# Mutations in a minibinder against a Roadblock/LAMTOR2 domain protein

The target is a Roadblock/LAMTOR2 domain-containing protein from unclassified Candidatus Bathyarchaeota.

Target sequence: MEECGVVKAGELREVLNSIRDEVPGIRALAVISYDGFVIESFMPSSVDEDLMAAMGSSVLSIAERMGLDLRLGNFELGIVAGSDGYLLLTRAGREAILMVLVNKEVKLGVALYSVKRAAVKVAKALEGVSVEELIASRWAEMA

Starting binder sequence: MSIEEIIKDLVEMFLPDASEEEQQKAIKILKKVANKGGKEKIFAFFNAAKSKSPAIRKSAGKLFSLIILALMKKQ

Predicted starting complex, target first:
């Protein structure tokens, strides 16, 4: 029964891999918990996944506070637009955030459409899955 | 504050009912994680522990226990 988490991790990894293949110009992908722990990622070696997850969680925390105070409802989507790229953060089910870093050359509308579709796939892959067990499994692989 | 002090604080905070021996084992394991390039993983728990949200702190405690258990089973 403990092996169910490992099988689900492989399914999520396959989903992220397919997203990366479908959307040219993706530089990095991460699925994180709301409190900033990495569930799964595809990162170039130049990017620290744990640091990215921590930054994403901080953005989410601020966005959720603003949403509460301004009565926007639950967090759904955030965009950090820089001179050299976009970071998209989107809710993926009840427990996860999908973070996608894309090149500036990707049209924002295309990126948004693709990322929203991707979030649905991630949410489905996480249905009935213990996110805590997936995170714990990643730590155990490191040890 | 050093990574070693952070680890000790986390173990005391999230494993308060563990024996002194169990706490020392957890500290030792987490030092190995930090030395193998896992410092940012430790910092994620430090940030969660400082959250003003009780729900985040409780979730972090549950996760911390699962991680320690998983790491000890690997030894």
């Amino acid at each position: 029964m403990e092996e169910c988490g490992v099988v689900k991790a492989g399914e999520l990894r396959e989903v992220l891999n397919s997203i990366r293949d479908e959307v040219p110009g993706i530089r990095a992908l991460a699925v994180i918990s709301y409190d900033g722990f990495v569930i799964e990622s595809f990162m170039p070696s130049s990017v620290d996944e744990d640091l990215m997850a921590a930054m994403g969680s901080s953005v989410l925390s601020i966005a959720e506070r603003m949403g509460l105070d301004l009565r926007l409802g639950n967090f759904e989507l955030g965009i950090v637009a820089g001179s050299d790229g976009y970071l998209l953060l989107t809710r993926a089910g009840r427990e996860a955030i999908l973070m996608v870093l894309v090149n500036k050359e990707v049209k924002l509308g295309v990126a948004l459409y693709s990322v929203k579709r991707a979030a649905v796939k991630v949410a489905k892959a996480l249905e009935g899955v213990s996110v805590e067990e997936l995170i714990a499994s990643r730590w155990a692989e490191m040890a | 504050m050093s990574i070693e002090e952070i680890i000790k604080d986390l173990v005391e905070m999230f494993l308060p009912d563990a024996s002194e021996e169990e706490q020392q084992k957890a500290i030792k394991i987490l030092k190995k994680v930090a030395n193998k390039g896992g410092k940012e993983k430790i910092f994620a728990f430090f940030n969660a522990a400082k959250s003003k949200s009780p729900a985040i702190r409780k979730s972090a405690g549950k996760l911390f226990s699962l991680i320690i258990l998983a790491l000890m089973k690997k030894q």

All structures and binding effects described here are computed, with none measured.

## Step 1: F45L

The predicted outcome of F45L for engagement of the target is an improvement. In binder helix 3, Leu45 lies against target Phe37 and Trp139, just as Phe45 does. The smaller side chain may fit more easily between these rings. Elsewhere, binder Ser59 gains a hydrogen bond to target Glu132, and binder Leu71 trades target Trp139 for Ala140. The variant becomes the parent sequence, the best design so far and the basis for further mutations.

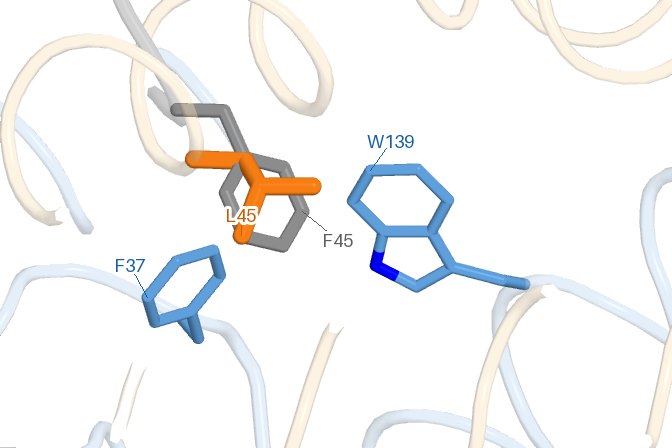
F45L beside target Phe37 and Trp139, with the old side chain in gray, the new one in orange and target residues in blue. Each close-up shows one of several predicted models, with close polar atoms joined by dashes; only those that persist from model to model count as bonds in the text.

## Step 2: K62R

Were the binder to take on K62R, the expected result would be essentially no change in binding. Lys62, in binder helix 4, already forms a salt bridge with target Glu132. Arginine forms the same bridge, so either positive side chain seems adequate. The parent sequence keeps Lys62.

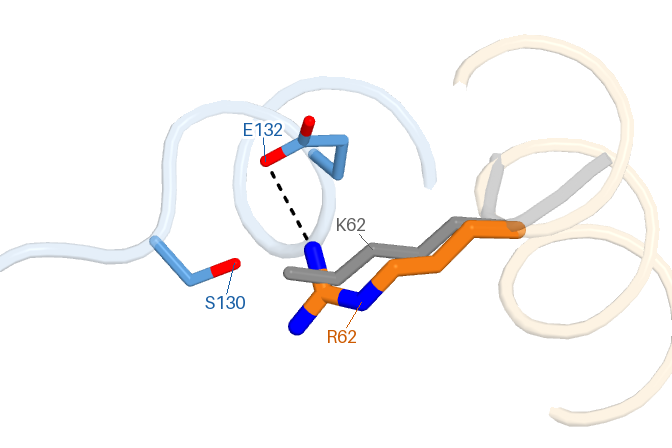
K62R with target Ser130 and Glu132.

## Step 3: K41Y

K41Y greatly reduces predicted target engagement relative to the parent sequence. Lys41, in binder helix 3, pairs with the carboxylates of target Glu49 and Asp50 while resting against target Trp139 and Met142. With tyrosine, the binder cannot be placed reliably on the target. The lost charge is a likely cause, and the bulky ring may add to it. Lys41 stays.

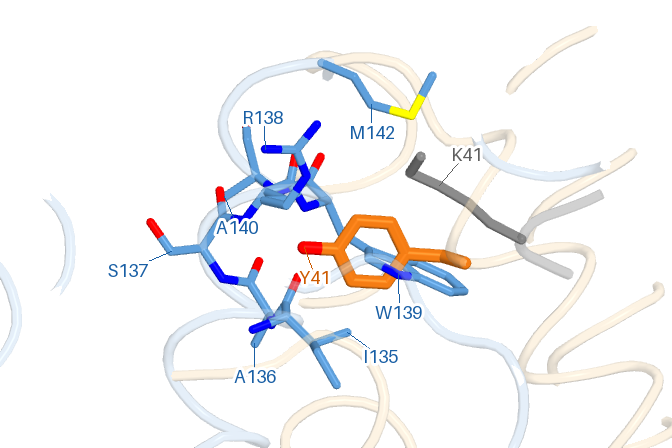
K41Y overlaid on the earlier design's pose, near target Arg138, Trp139 and Met142.

## Step 4: K36P+E40M+K74E

Predicted affinity following K36P+E40M+K74E decreases. In binder helix 2, Pro36 gives up the lysine's contact with target Met142, and in helix 4, Glu74 loses the hydrogen bond to the backbone of target Ala140. Binder Met40, in helix 3, touches target Asp50 and Leu51 as the glutamate does. The lost contacts could explain the decline, as could proline's tendency to disrupt helices, but the effects cannot be separated. None of these mutations is kept.

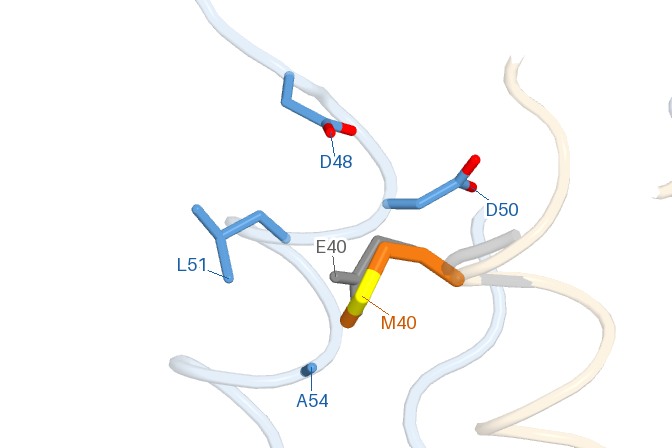
E40M among target Asp48, Asp50, Leu51 and Ala54.

## Step 5: K41L

The computed outcome of K41L for engagement of the target is a large loss. Leucine could offer a nonpolar surface to target Trp139 and Met142, but it cannot replace the lysine's salt bridges to target Glu49 and Asp50, and no dependable complex emerges. Since an aliphatic residue fares as poorly as an aromatic one, binder position 41 probably needs its positive charge. The parent sequence is unchanged.

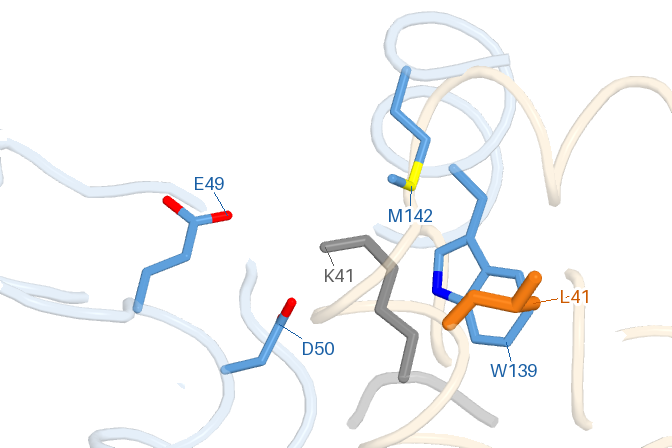
K41L superimposed on the earlier design's pose, with target Glu49, Asp50, Trp139 and Met142.

## Step 6: E40D+K41R

Were the binder to take on E40D+K41R, the modelled result would be an improvement in binding. Binder Arg41 preserves the salt bridges to target Glu49 and Asp50 and the contacts with Trp139 and Met142. Binder Asp40 still touches target Asp50 and Leu51, although it sits near the like charge of target Asp48. Binder Leu30 now reaches target Trp139, while binder Ser59 loses its hydrogen bond.

Arginine's broad guanidinium group may suit the paired carboxylates, but the contacts change too little to assign the gain to either mutation. Both enter the parent sequence.

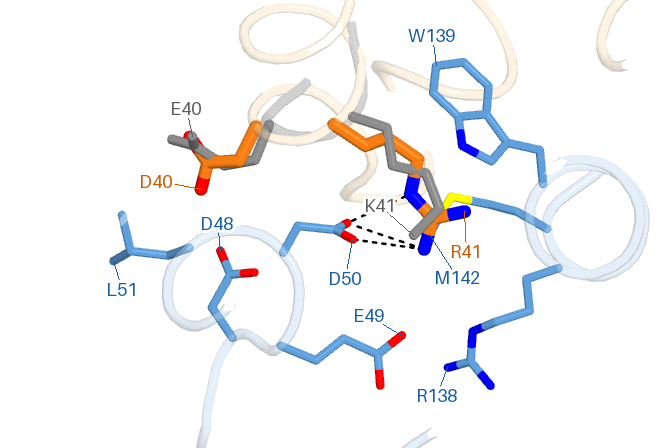
E40D+K41R with target Asp48, Glu49, Asp50, Trp139 and Met142.

## Step 7: S59R

S59R improves predicted target engagement relative to the parent sequence. Ser59, in binder helix 4, only grazes target Asp35 and Glu132. Arginine forms salt bridges with both and with target Glu95, so length and positive charge plausibly let it exploit an acidic cluster that serine cannot. Binder Arg41 also gains a hydrogen bond to the backbone of target Arg138. S59R is carried forward.

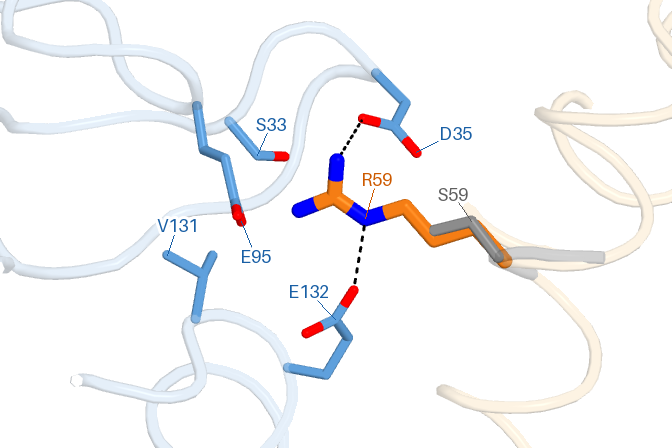
S59R with target Asp35, Glu95 and Glu132.

## Step 8: R41F+L45I+L66R

Expected affinity following R41F+L45I+L66R drops sharply, and the model settles on no trustworthy arrangement. Binder Phe41 removes the charge facing target Glu49 and Asp50, which could be enough given the earlier results at this position. The effects of binder Ile45, beside the target's aromatic rings, and of Arg66, which replaces a helix 4 leucine against target Glu132 and Glu133, remain unknown. The variant is discarded.

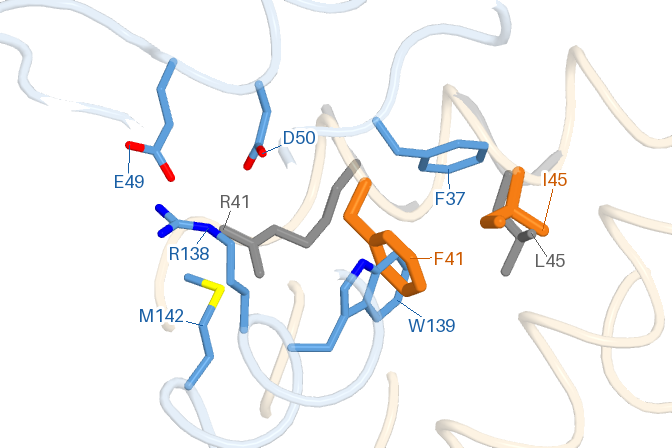
R41F+L45I laid over the earlier design's pose, with target Phe37, Glu49, Asp50 and Trp139.

## Step 9: L63M+I67V+A70E

The predicted outcome of L63M+I67V+A70E for engagement of the target is a loss. All three binder positions lie in helix 4 and keep their target partners: Met63 meets Phe37, Glu132 and Ile135, Val67 meets Ala136 and Trp139, and Glu70 meets Ala136. Binder Arg59, however, loses its bridge to target Glu95. A looser nonpolar fit or added negative charge near an acidic surface may be responsible, though the contacts do not settle this. The parent sequence stands.

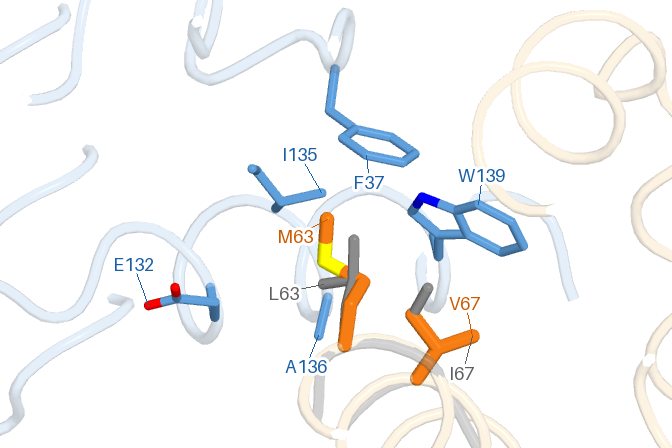
L63M+I67V against target Phe37, Glu132, Ile135, Ala136 and Trp139.

## Step 10: R41K+S53D+R59S

Were the binder to take on R41K+S53D+R59S, the predicted result would be a large loss of binding. Binder Lys41 keeps the salt bridges but lacks the hydrogen bond to the backbone of target Arg138. Binder Ser59 offers only hydrogen bonds to target Asp35 and Glu132 in place of arginine's salt bridges. Binder position 53, in a loop, has no lasting contact as serine or aspartate. The reversal at 59 probably contributes, since the opposite mutation helps by itself. Both arginines and Ser53 are retained.

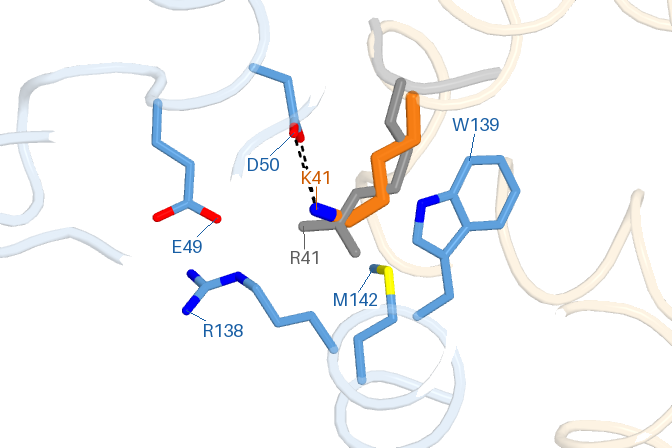
R41K with target Glu49, Asp50, Arg138, Trp139 and Met142.

## Step 11: M72L

M72L leaves computed target engagement comparable to that of the parent sequence. Neither methionine nor leucine at this position in binder helix 4 holds a contact with the target, which probably explains the tolerance. Some contacts elsewhere drop out, including that of binder Arg59 with target Glu95, at no evident cost. Met72 stays.

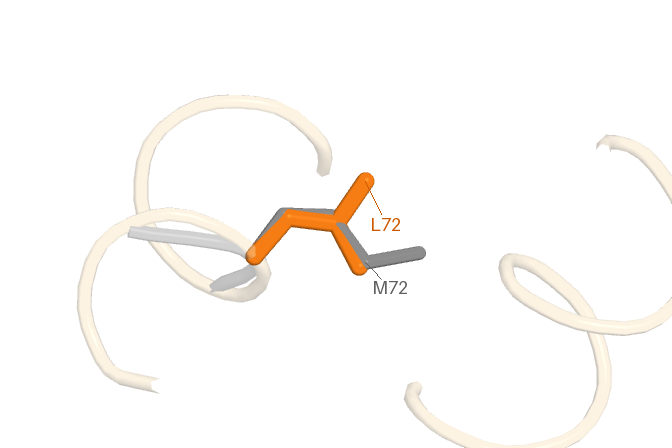
M72L, with no target residue near enough to be drawn.

## Step 12: L45D+L71F

Predicted affinity following L45D+L71F decreases steeply, with no credible bound geometry. Binder Asp45 puts a carboxylate where leucine lies against target Phe37 and Trp139, and stripping water from a charge at such a site is usually costly. Binder Phe71 enlarges a helix 4 residue that touches target Ala143. The aspartate is the likelier cause, but it is not tested alone. Neither mutation is adopted.

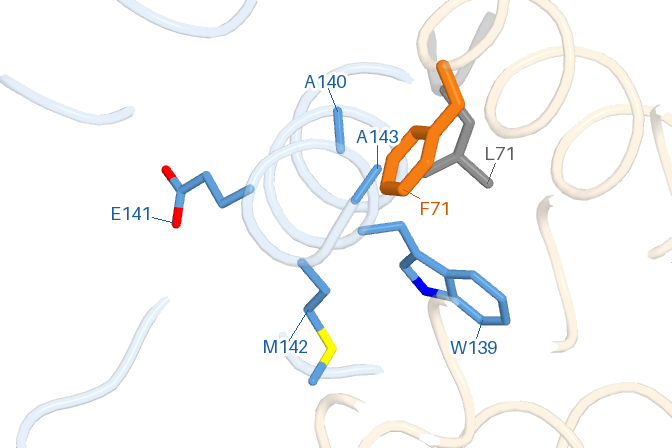
L71F overlaid on the earlier design's pose, beside target Trp139 through Ala143.

## Step 13: A44L+L71R+K73Y

The modelled outcome of A44L+L71R+K73Y for engagement of the target is a large loss. In binder helix 3, Leu44 adds target Gly36 to the alanine's contact with Phe37. Binder Arg71 reaches target Ala140 as well as Ala143, while position 73 stays clear of the target before and after. The binder shifts as a whole, and its Leu30, Lys36 and Asp40 lose interactions. The new contacts may come at the expense of overall fit, though no single mutation can be blamed. The variant is dropped.

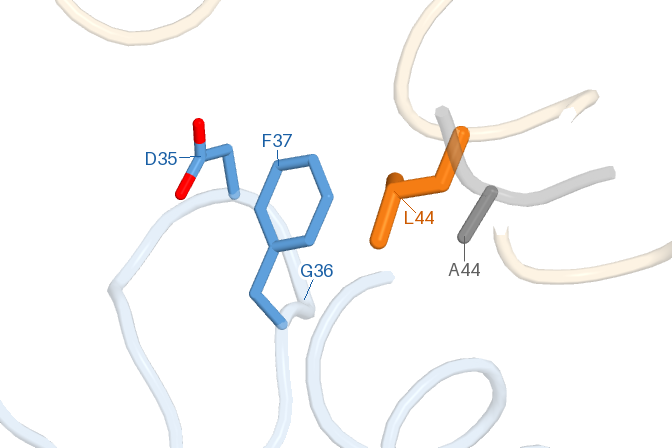
A44L beside target Asp35, Gly36 and Phe37.

## Step 14: K36L+L45K+L66D

Were the binder to take on K36L+L45K+L66D, the expected result would be a severe loss of binding. The model finds no convincing placement. Chemically, binder Leu36 cannot supply the lysine's hydrogen bond to the backbone of target Met142, Lys45 brings charge to the aromatic patch, and Asp66 faces the like charges of target Glu132 and Glu133. Together with step 12, this suggests that position 45 should stay nonpolar. The parent sequence is unchanged.

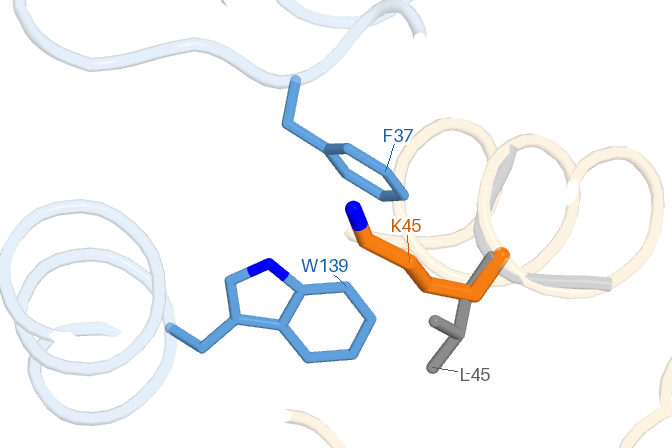
L45K superimposed on the earlier design's pose, with target Phe37 and Trp139.

## Step 15: A44H+I56K+K62R

A44H+I56K+K62R improves predicted target engagement relative to the parent sequence. Binder His44 keeps the contact with target Phe37, extends to Gly36 and Ala54, and hydrogen bonds to the backbone of Asp35. In binder helix 4, Lys56 reaches target Asp35, which the isoleucine does not, and Arg62 forms a salt bridge with target Glu132 where the lysine in this parent only touches it.

K62R alone is neutral in step 2, so the gain may owe more to histidine's polar ring or the added charge at 56. Their shares are unresolved, and all three mutations are carried forward.

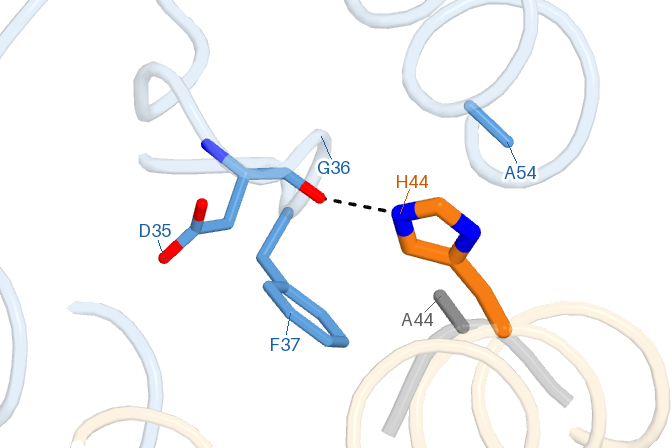
A44H with target Asp35, Gly36, Phe37 and Ala54.

## Step 16: K36Y+G37I+K74L

Computed affinity following K36Y+G37I+K74L falls a long way. Binder Tyr36 loses the contact with target Met142, while Leu74 still touches target Ala140. Binder Ile37 replaces a loop glycine that hardly meets the target, and it presses against target Trp139, Met142 and Ala143. Meanwhile, binder Leu30 and Ile42 lose Trp139, and binder Val33 loses Met142. The isoleucine may displace these residues or strain the loop, and renewed salt bridges from binder Arg59 apparently do not compensate. None of the mutations is kept.

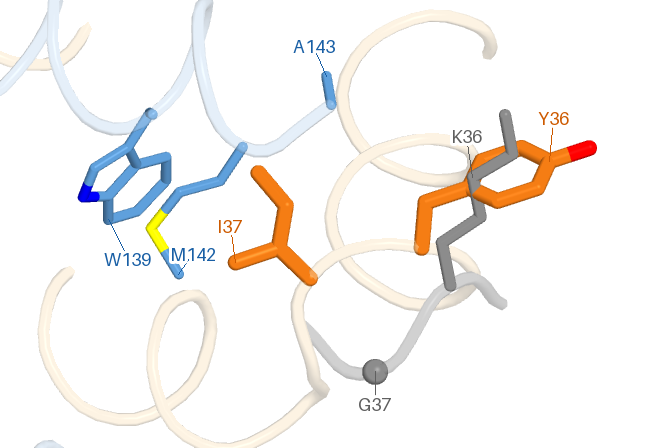
K36Y+G37I near target Trp139, Met142 and Ala143, with the old binder laid onto the new pose.

## Step 17: K36L

The predicted outcome of K36L for engagement of the target is no appreciable change. Binder Leu36 rests against target Met142 as the lysine does, and binder Val33 switches from target Met142 to Trp139. A flexible hydrocarbon segment seems sufficient here. Although the parent sequence differs, this also suggests that the loss in step 14 stems from the other two mutations. Lys36 is retained.

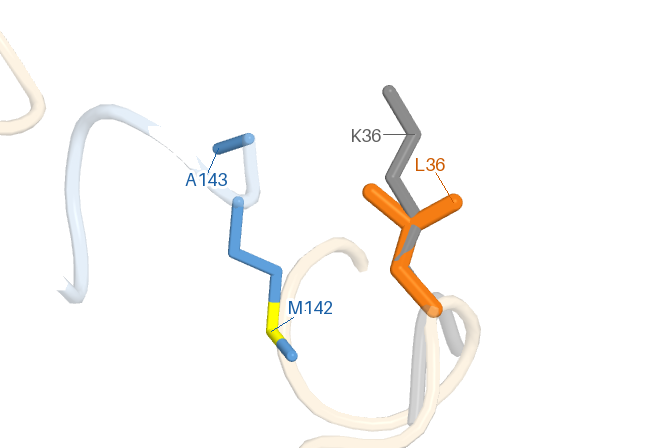
K36L beside target Met142 and Ala143.

## The resulting design

The best design overall comes from step 15 and carries E40D+K41R+A44H+F45L+I56K+S59R+K62R. Its modelled interface is confident, and it is predicted to bind far better than the starting sequence.

Final binder sequence: MSIEEIIKDLVEMFLPDASEEEQQKAIKILKKVANKGGKDRIFHLFNAAKSKSPAKRKRAGRLFSLIILALMKKQ

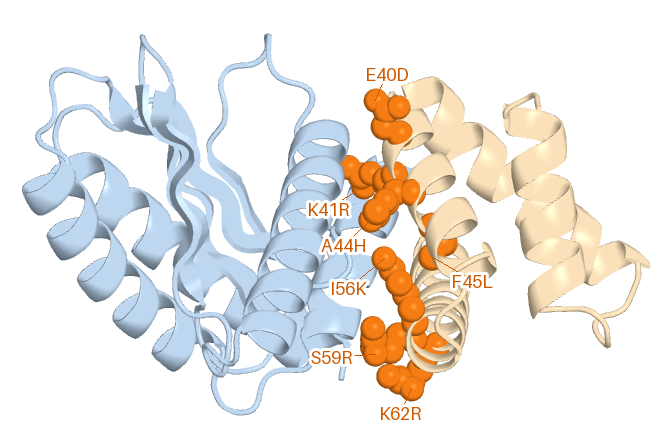
The whole final complex, with the target in pale blue, the binder in pale orange and side chains that differ from the start as orange spheres.

## What this target wants from a binder

The predictions favor a nonpolar center flanked by positive side chains. Binder Leu45, Leu63 and Ile67, supported by Leu30 and Ile42, cover target Phe37, Ile135, Ala136 and Trp139. Leucine is preferred to phenylalanine at 45.

Binder position 41 calls for a long, positive side chain that pairs with target Glu49 and Asp50 while lying along Trp139 and Met142. Arginine is favored at 59, facing the acidic cluster around target Asp35, and lysine or arginine serves at 62 opposite target Glu132. His44 and Lys56 appear to suit the target loop around Asp35, though they are only tested in combination. Position 36 tolerates lysine or leucine, and position 72 methionine or leucine.

The clearest thing to avoid is an uncharged residue at 41. Evidence from combined mutations also argues against charge at 45, acidic residues at 66, 70 or 74, and a bulky replacement for Gly37.